The target is the lipoprotein LpqN, and the binder is an 83-residue minibinder with three helices.

Target sequence: MRTPRLRVPLAFALALVTGAALTGCGTPPWEDGGGSAPDGSATPTATAPAPVPNDLSSGSTQRELQAGAVSATVDYWSPLSMDQWTPGALKPLNMSLTTTVTPDDGKKVYLQQASVVAIPATATGQLAPLAAQTDTATVNPGYLVLSPQSYSQTFQIGAVPEEADRVILQITYDFLMQTAPDSADYAKQTATDVLTVALTAPPAP

Starting binder sequence: DTVEEVFEEISELQEELYELHKLMDKAEKDPDNEDLRAKAFALMAEVIKKYRKIKKNAAKFDDEELRDKFRRLATQYKALIFQ

Structure prediction before any mutation:
Amino acid sequence: MRTPRLRVPLAFALALVTGAALTGCGTPPWEDGGGSAPDGSATPTATAPAPVPNDLSSGSTQRELQAGAVSATVDYWSPLSMDQWTPGALKPLNMSLTTTVTPDDGKKVYLQQASVVAIPATATGQLAPLAAQTDTATVNPGYLVLSPQSYSQTFQIGAVPEEADRVILQITYDFLMQTAPDSADYAKQTATDVLTVALTAPPAP
Amino acid sequence: DTVEEVFEEISELQEELYELHKLMDKAEKDPDNEDLRAKAFALMAEVIKKYRKIKKNAAKFDDEELRDKFRRLATQYKALIFQ
């Protein structure tokens, strides 16, 4: 069955989210006081808070991780627009992971487990972490991730306190690498990653 | 077609989903750039075609790991295509 809706709704979705609202230049009134001034403004008055780091500022990021001989490439992206990453939203994080081994001698790599802990934070400190989310492989020794094989997952980051202006995502990947090609023996390799994602304040009631 | 070949097809499309996401985001942020929009639609059409082929090929096998891998692809695909 042809699905003509896919083409039309997608085009409308792009147009709906398009920069028409974003082309409202001059609307962002950061110009109050020091907004347009060079950062060299030495006024001791309102020291502007440091911008919240945002590793997903473009909606995606690629990371390179190392765990012993295992090199992992991880693509992170959210299908939810970053301006909708509000404290109360359910926030999807997509990821795709593949690995290579150095030296490339045919040893396979399996992902045994991926875990995410989300830690809401403010400029003054961290808040209580959300419960860890863990994806444990359902097959032995794990999901094959030696390139071109990849692992993908979507983690849902739930609501955090309204005062949070960021969420810190601590991500752990547990690999099993064969000790030799075709071996039934494995070496455990662990890689970690940390993403800081800025949260958008919800619109005023 | 073998199960391993379908696994590889899924992994390749997962990479293309990421690339499509980036291209769609660039096109949204630069709406006067007709070339970006045309590239995004072309890649999207290719992604849709490949997804349908993979769905058909995966259905040929009774393999739980393959079904799980395809389900994970489908989740990311649907979020991208129907958003």

The site is a patch of β-strands and neighbouring loops, with target W77 and P79 on one side and the more polar D135, Y143 and Q149 to Q153 on the other. In the starting design, binder Y18, H21, Q76 and L80 gather around target W77. Binder S11, Q14 and K69 hydrogen-bond to target S150, and binder R72 forms a salt bridge with target D135. Helix 2 meets the target's N-terminal segment.

All structures here are predicted, and every judgement about binding is computed from those models rather than measured. Each variant mutates the current lead, the best binder so far.

## Variant 1: I81A

Binder I81, at the end of helix 3, only grazes target L6. With alanine there, the variant ranks far lower than the starting design and has no reliably predicted binding mode. So faint a contact hardly explains the drop, though the larger side chain may help the binder's own packing.

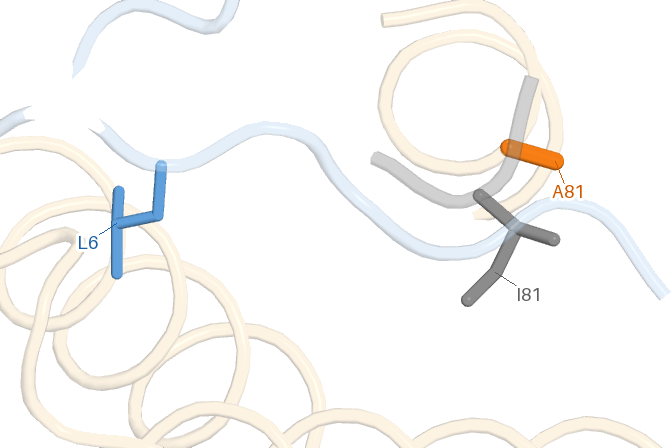
I81A beside target L6, with the old side chain in gray, the new one in orange and the target in blue. Dashes in these pictures mark polar contacts in a single prediction; the text counts only contacts that most of the models share.

## Variant 2: D68G

This mutation removes the side chain of binder D68, which sits in helix 3 at the edge of target Y143. It is expected to reduce affinity sharply. The binder can no longer be placed with confidence, possibly because glycine loosens the helix that presents R72 and Q76.

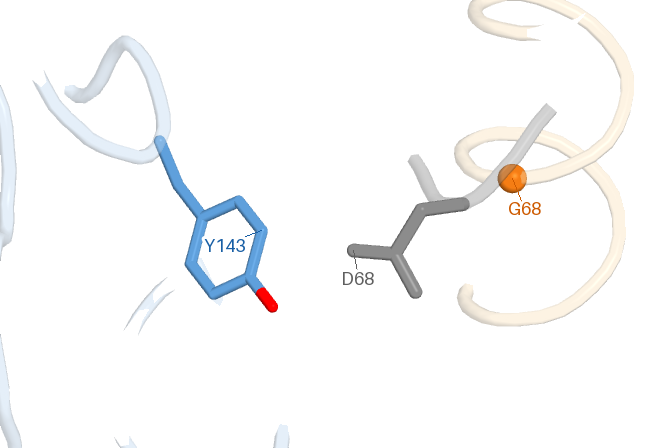
D68G with target Y143.

## Variant 3: D68W

The same aspartate, lightly touching target Y143, becomes a bulky tryptophan. The variant ranks far lower, and no dependable complex emerges. An indole could in principle stack against tyrosine, but here it may be too large or lack the polar character the position needs.

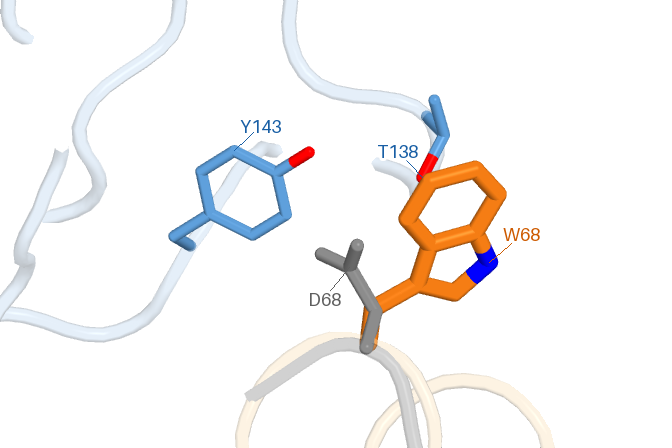
D68W near target T138 and Y143.

## Variant 4: L80R

Binder L80 in helix 3 rests against target W77 and is changed to arginine. Predicted affinity falls steeply, and the binder's placement becomes uncertain. A compact nonpolar side chain probably covers the tryptophan better than a long, charged one that is costly to take out of water.

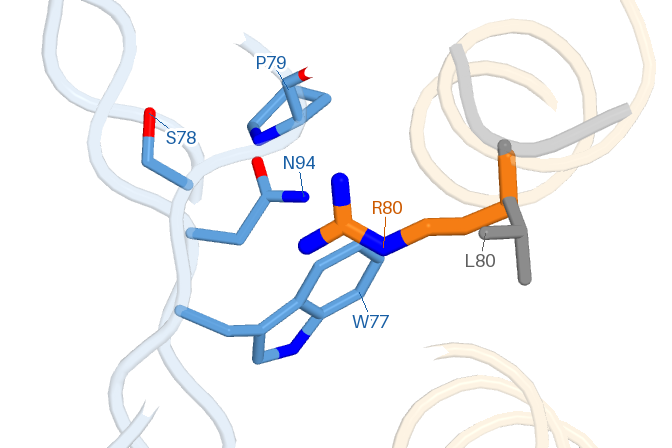
L80R among target W77, S78, P79 and N94.

## Variant 5: D68V

Valine offers a small nonpolar replacement for binder D68 at its marginal contact with target Y143. This variant ranks far below the starting design, with no trustworthy docked structure. Glycine, tryptophan and valine differ widely but all lack the carboxylate, which suggests that the acidic group itself matters.

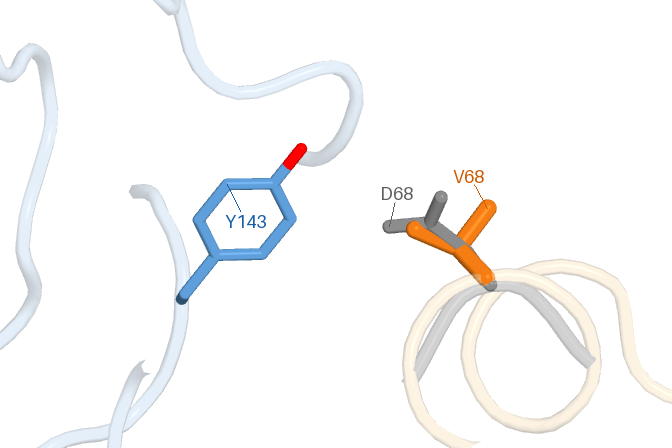
D68V next to target Y143.

## Variant 6: L17P

Proline replaces binder L17, a residue in the middle of helix 1 that brushes target W77. The mutation is expected to reduce affinity greatly, and the model finds no convincing arrangement. Proline cannot donate a backbone hydrogen bond, so it likely distorts the helix right beside binder Y18.

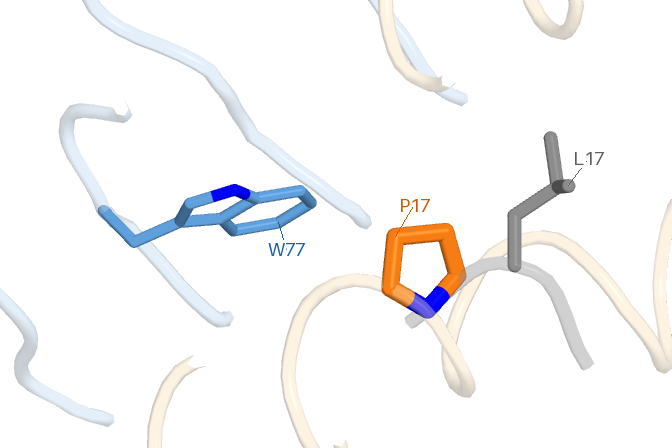
L17P and target W77.

## Variant 7: K29S

At the end of helix 1, binder K29 makes glancing contact with target S57 and S58. Changing it to serine gives a variant that ranks far lower and cannot be positioned reliably. The contacts do not account for a loss this large. The starting design is still the current lead.

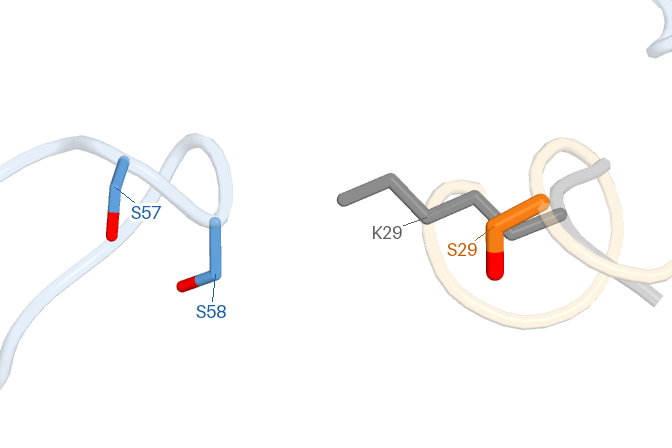
K29S near target S57 and S58.

## Variant 8: Q14N

Binder Q14 in helix 1 hydrogen-bonds to target S150 and S152 and lies against S152. Asparagine keeps the amide on a side chain one carbon shorter. The variant ranks higher and becomes the current lead.

N14 retains the bond to S150 as the binder shifts. Binder D68 gains a hydrogen bond to target Y143, while binder Q83 loses its bond to the backbone of target P79. The shorter amide may let the helices settle more favorably against the polar side of the site.

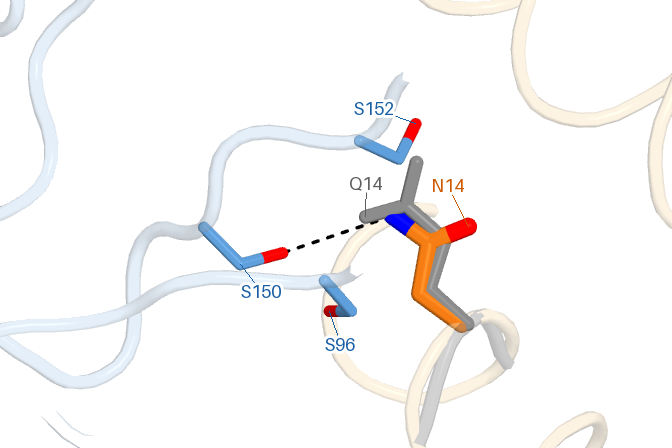
Q14N with target S96, S150 and S152.

## Variant 9: Y18K

Binder Y18 in helix 1 lies across target S60, D75 and W77. Putting lysine there is expected to reduce affinity severely, and leaves no well-defined complex. Although lysine might pair with D75, that apparently cannot replace the broad packing surface of an aromatic ring.

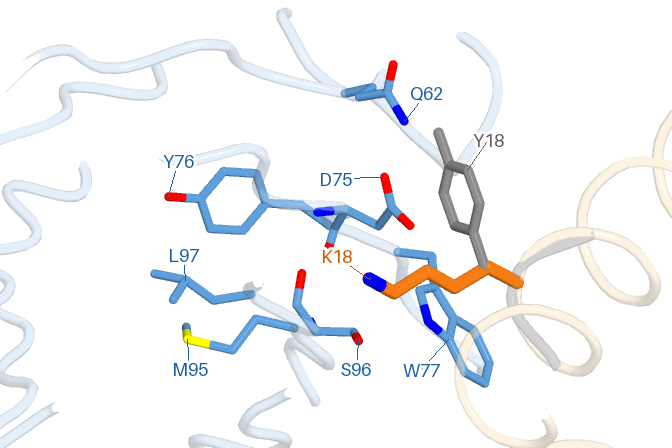
Y18K amid target residues including Q62, D75, W77 and S96.

## Variant 10: E4V

Near the start of helix 1, binder E4 just reaches target Q149 and is mutated to valine. The variant falls far below the current lead, with its binding mode unresolved. The slight contact offers little explanation, though lost charge or valine's weaker preference for helices could contribute.

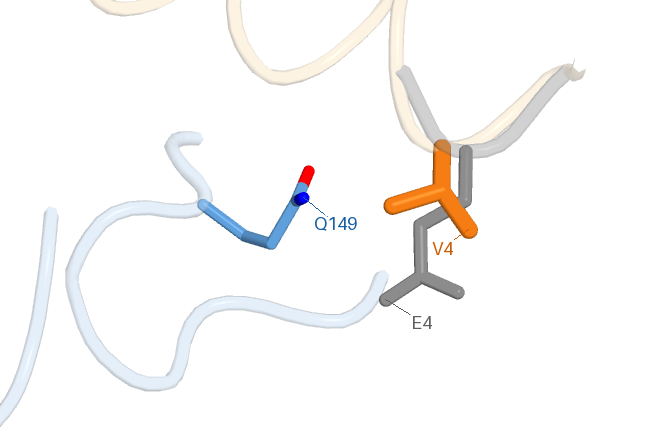
E4V beside target Q149.

## Variant 11: K22H

Histidine replaces binder K22, which skims target S60 from helix 1. The result ranks far lower. H22 does form a hydrogen bond to S60, but the binder also moves, and the new placement may cost more than that bond returns.

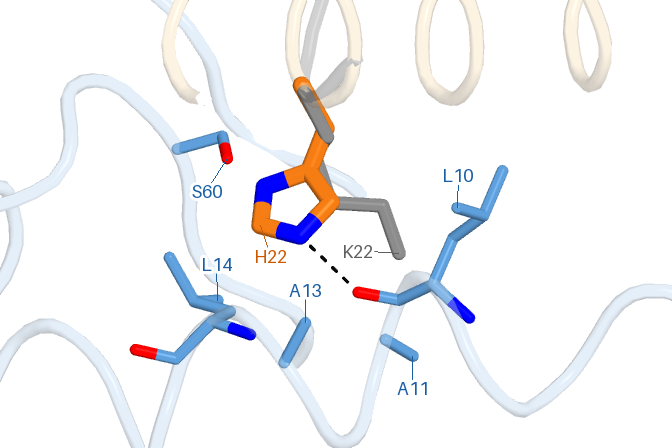
K22H with target L10, A11, A13, L14 and S60.

## Variant 12: Q76R

Binder Q76 in helix 3 presses against target W77 and N94 and hydrogen-bonds to the backbones of M95 and Q153. Mutating it to arginine is expected to reduce affinity, so glutamine stays.

R76 keeps the packing and the M95 bond, but trades Q153 for target S96 and S152. The binder shifts, and its N14 switches from target S150 to S152. Binder D68 loses its bond to target Y143, and binder K69 its bond to the S150 backbone. Making room for the longer side chain seems to disturb the wider polar network.

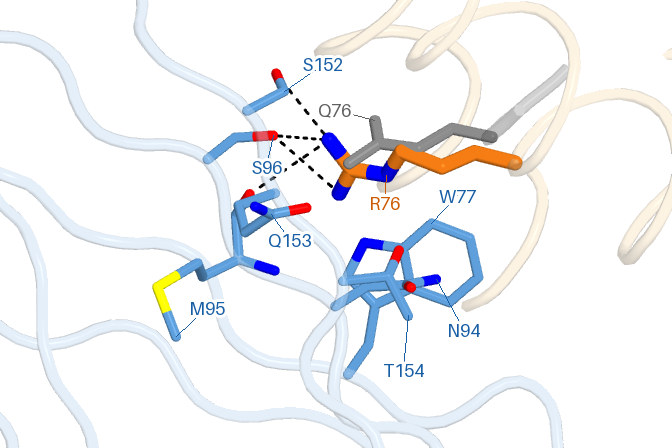
Q76R among target residues including W77, N94, M95, S96, S152 and Q153.

## Variant 13: Y18F

This mutation removes only the hydroxyl from binder Y18, which contacts target S60, D75 and W77. It is expected to enhance affinity, and the current lead now carries Q14N and Y18F.

F18 keeps those contacts and adds target Q62. Taken with the lysine result, this suggests that the ring does the useful work, while the hydroxyl may hinder its fit or be unfavorable to bury.

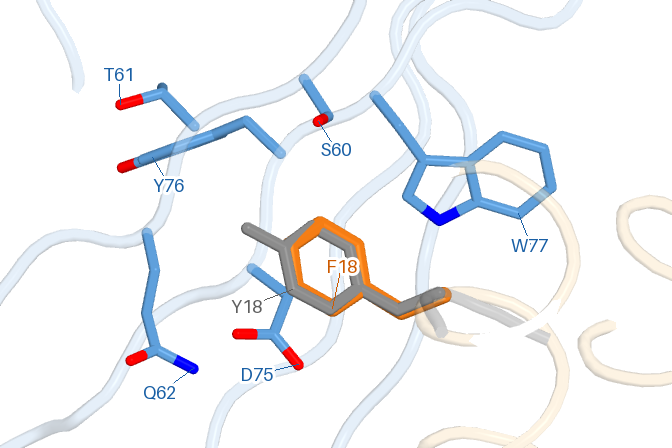
Y18F with target S60 to Q62 and D75 to W77.

## Variant 14: I81V

In the current lead, binder I81 has no persistent contact with the target. Trimming it to valine leaves the ranking about the same, and the mutation is not kept. The binder shifts, but V81 likewise finds no lasting partner. Valine may preserve internal packing that alanine could not, although alanine was tried in an earlier design.

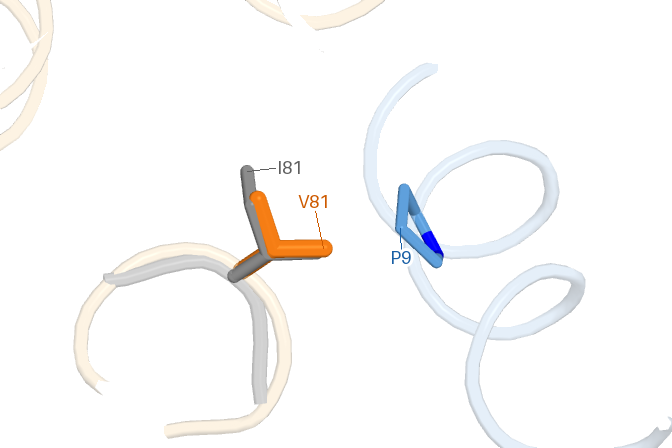
I81V with target P9.

## Variant 15: I48V

Binder I48 in helix 2, also without a stable target contact, is shortened to valine. Predicted affinity is essentially unchanged, so I48 stays. V48 does not engage the target either, though a shift brings binder E8 against target P148. The position appears to tolerate a slightly smaller nonpolar residue.

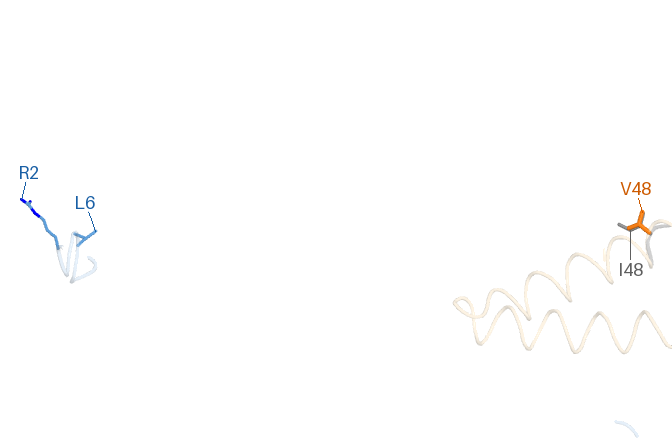
I48V with target R2 and L6.

## Variant 16: S11G

Binder S11 in helix 1 sits against target Q149 and S150, hydrogen-bonding to both the backbone and side chain of S150. Glycine removes its side chain altogether. The variant ranks higher, and S11G joins Q14N and Y18F in the current lead.

G11 has only faint contact with target P148 and S150. As the binder repositions, however, its F7 meets target Q149, E8 meets P148 and E64 meets V139. Removing the serine probably lets the helices fit these loops better, outweighing the lost bonds and glycine's usual cost in a helix.

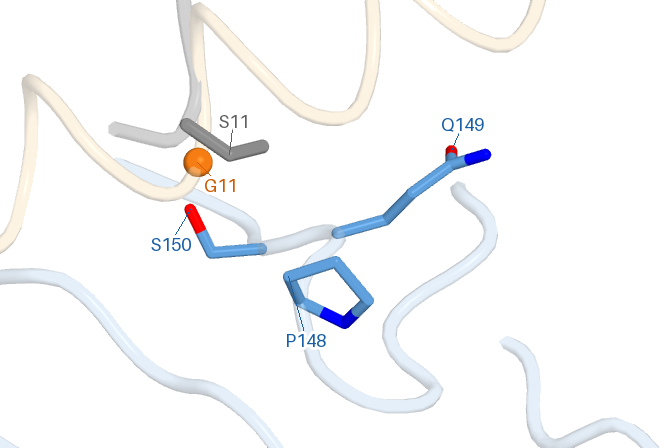
S11G beside target P148, Q149 and S150.

## Variant 17: E64P

Binder E64, at the start of helix 3, leans on target V139 and is changed to proline. The variant ranks about level with the current lead and is not carried forward. P64 only grazes V139, suggesting that this contact contributes little alone. Proline is generally easier to accommodate in a helix's first turn, which may explain the contrast with L17P.

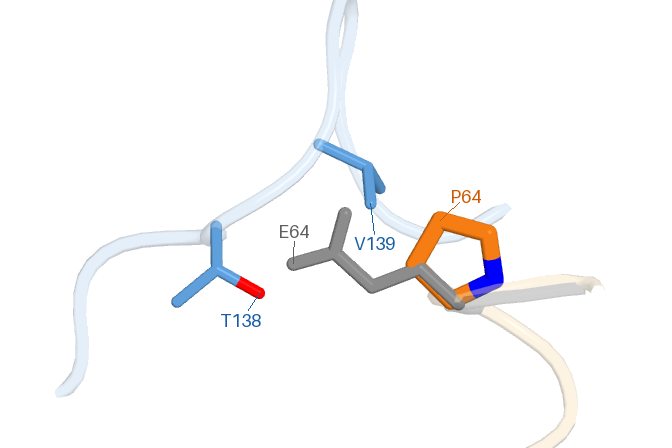
E64P near target T138 and V139.

## Variant 18: Q83N

The binder's C-terminal Q83, now only lightly touching target P79, becomes asparagine. Affinity is expected to stay about the same, and the current lead is retained. N83 brushes target R7 instead, consistent with a chain end that adds little to the interface.

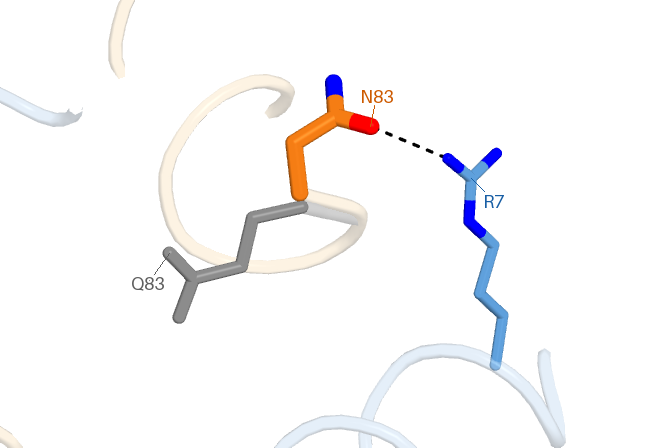
Q83N with target R7.

## The best design

The best design carries S11G, Q14N and Y18F. It ranks far higher than the starting design, and its interface is predicted with confidence.

Final binder sequence: DTVEEVFEEIGELNEELFELHKLMDKAEKDPDNEDLRAKAFALMAEVIKKYRKIKKNAAKFDDEELRDKFRRLATQYKALIFQ

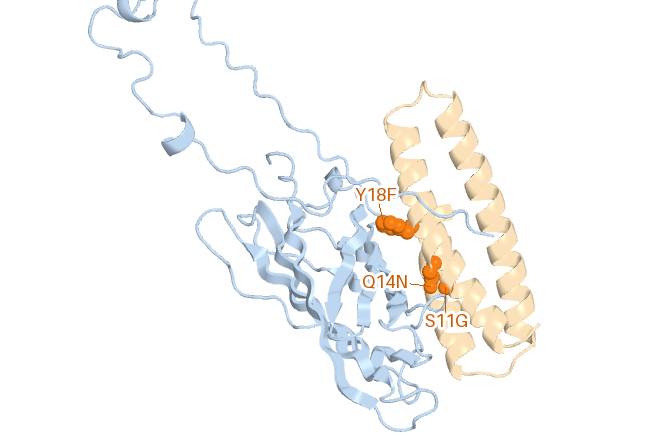
The final complex, with the target in pale blue, the binder in pale orange and the mutations S11G, Q14N and Y18F as orange spheres.

## What this target wants

The predictions favor an interface carried by binder helices 1 and 3, without the initial contacts to the target's N-terminal segment. Around target W77, they favor an aromatic ring at binder position 18, with phenylalanine ahead of tyrosine, together with leucine at 80 and glutamine at 76. Binder H21 and A79 complete this side in the model, though neither was varied.

On the polar side, the models prefer less bulk on helix 1: glycine at 11 and a short amide at 14 that still bonds to target S150. Helix 3 supplies an aspartate at 68 for target Y143. Its untested neighbours also make contacts, with binder E65 and K69 bonding to the target's loop backbone and binder R72 pairing with target D135.

The predictions argue against long, positively charged side chains at binder positions 18, 76 and 80, proline in the middle of helix 1, and loss of the acid at 68. Light contact does not make a position free to change, since E4V, K22H, K29S and I81A all rank far lower. A new hydrogen bond is no guarantee either: the favored mutations all make a side chain smaller, and appear to work by improving the overall fit.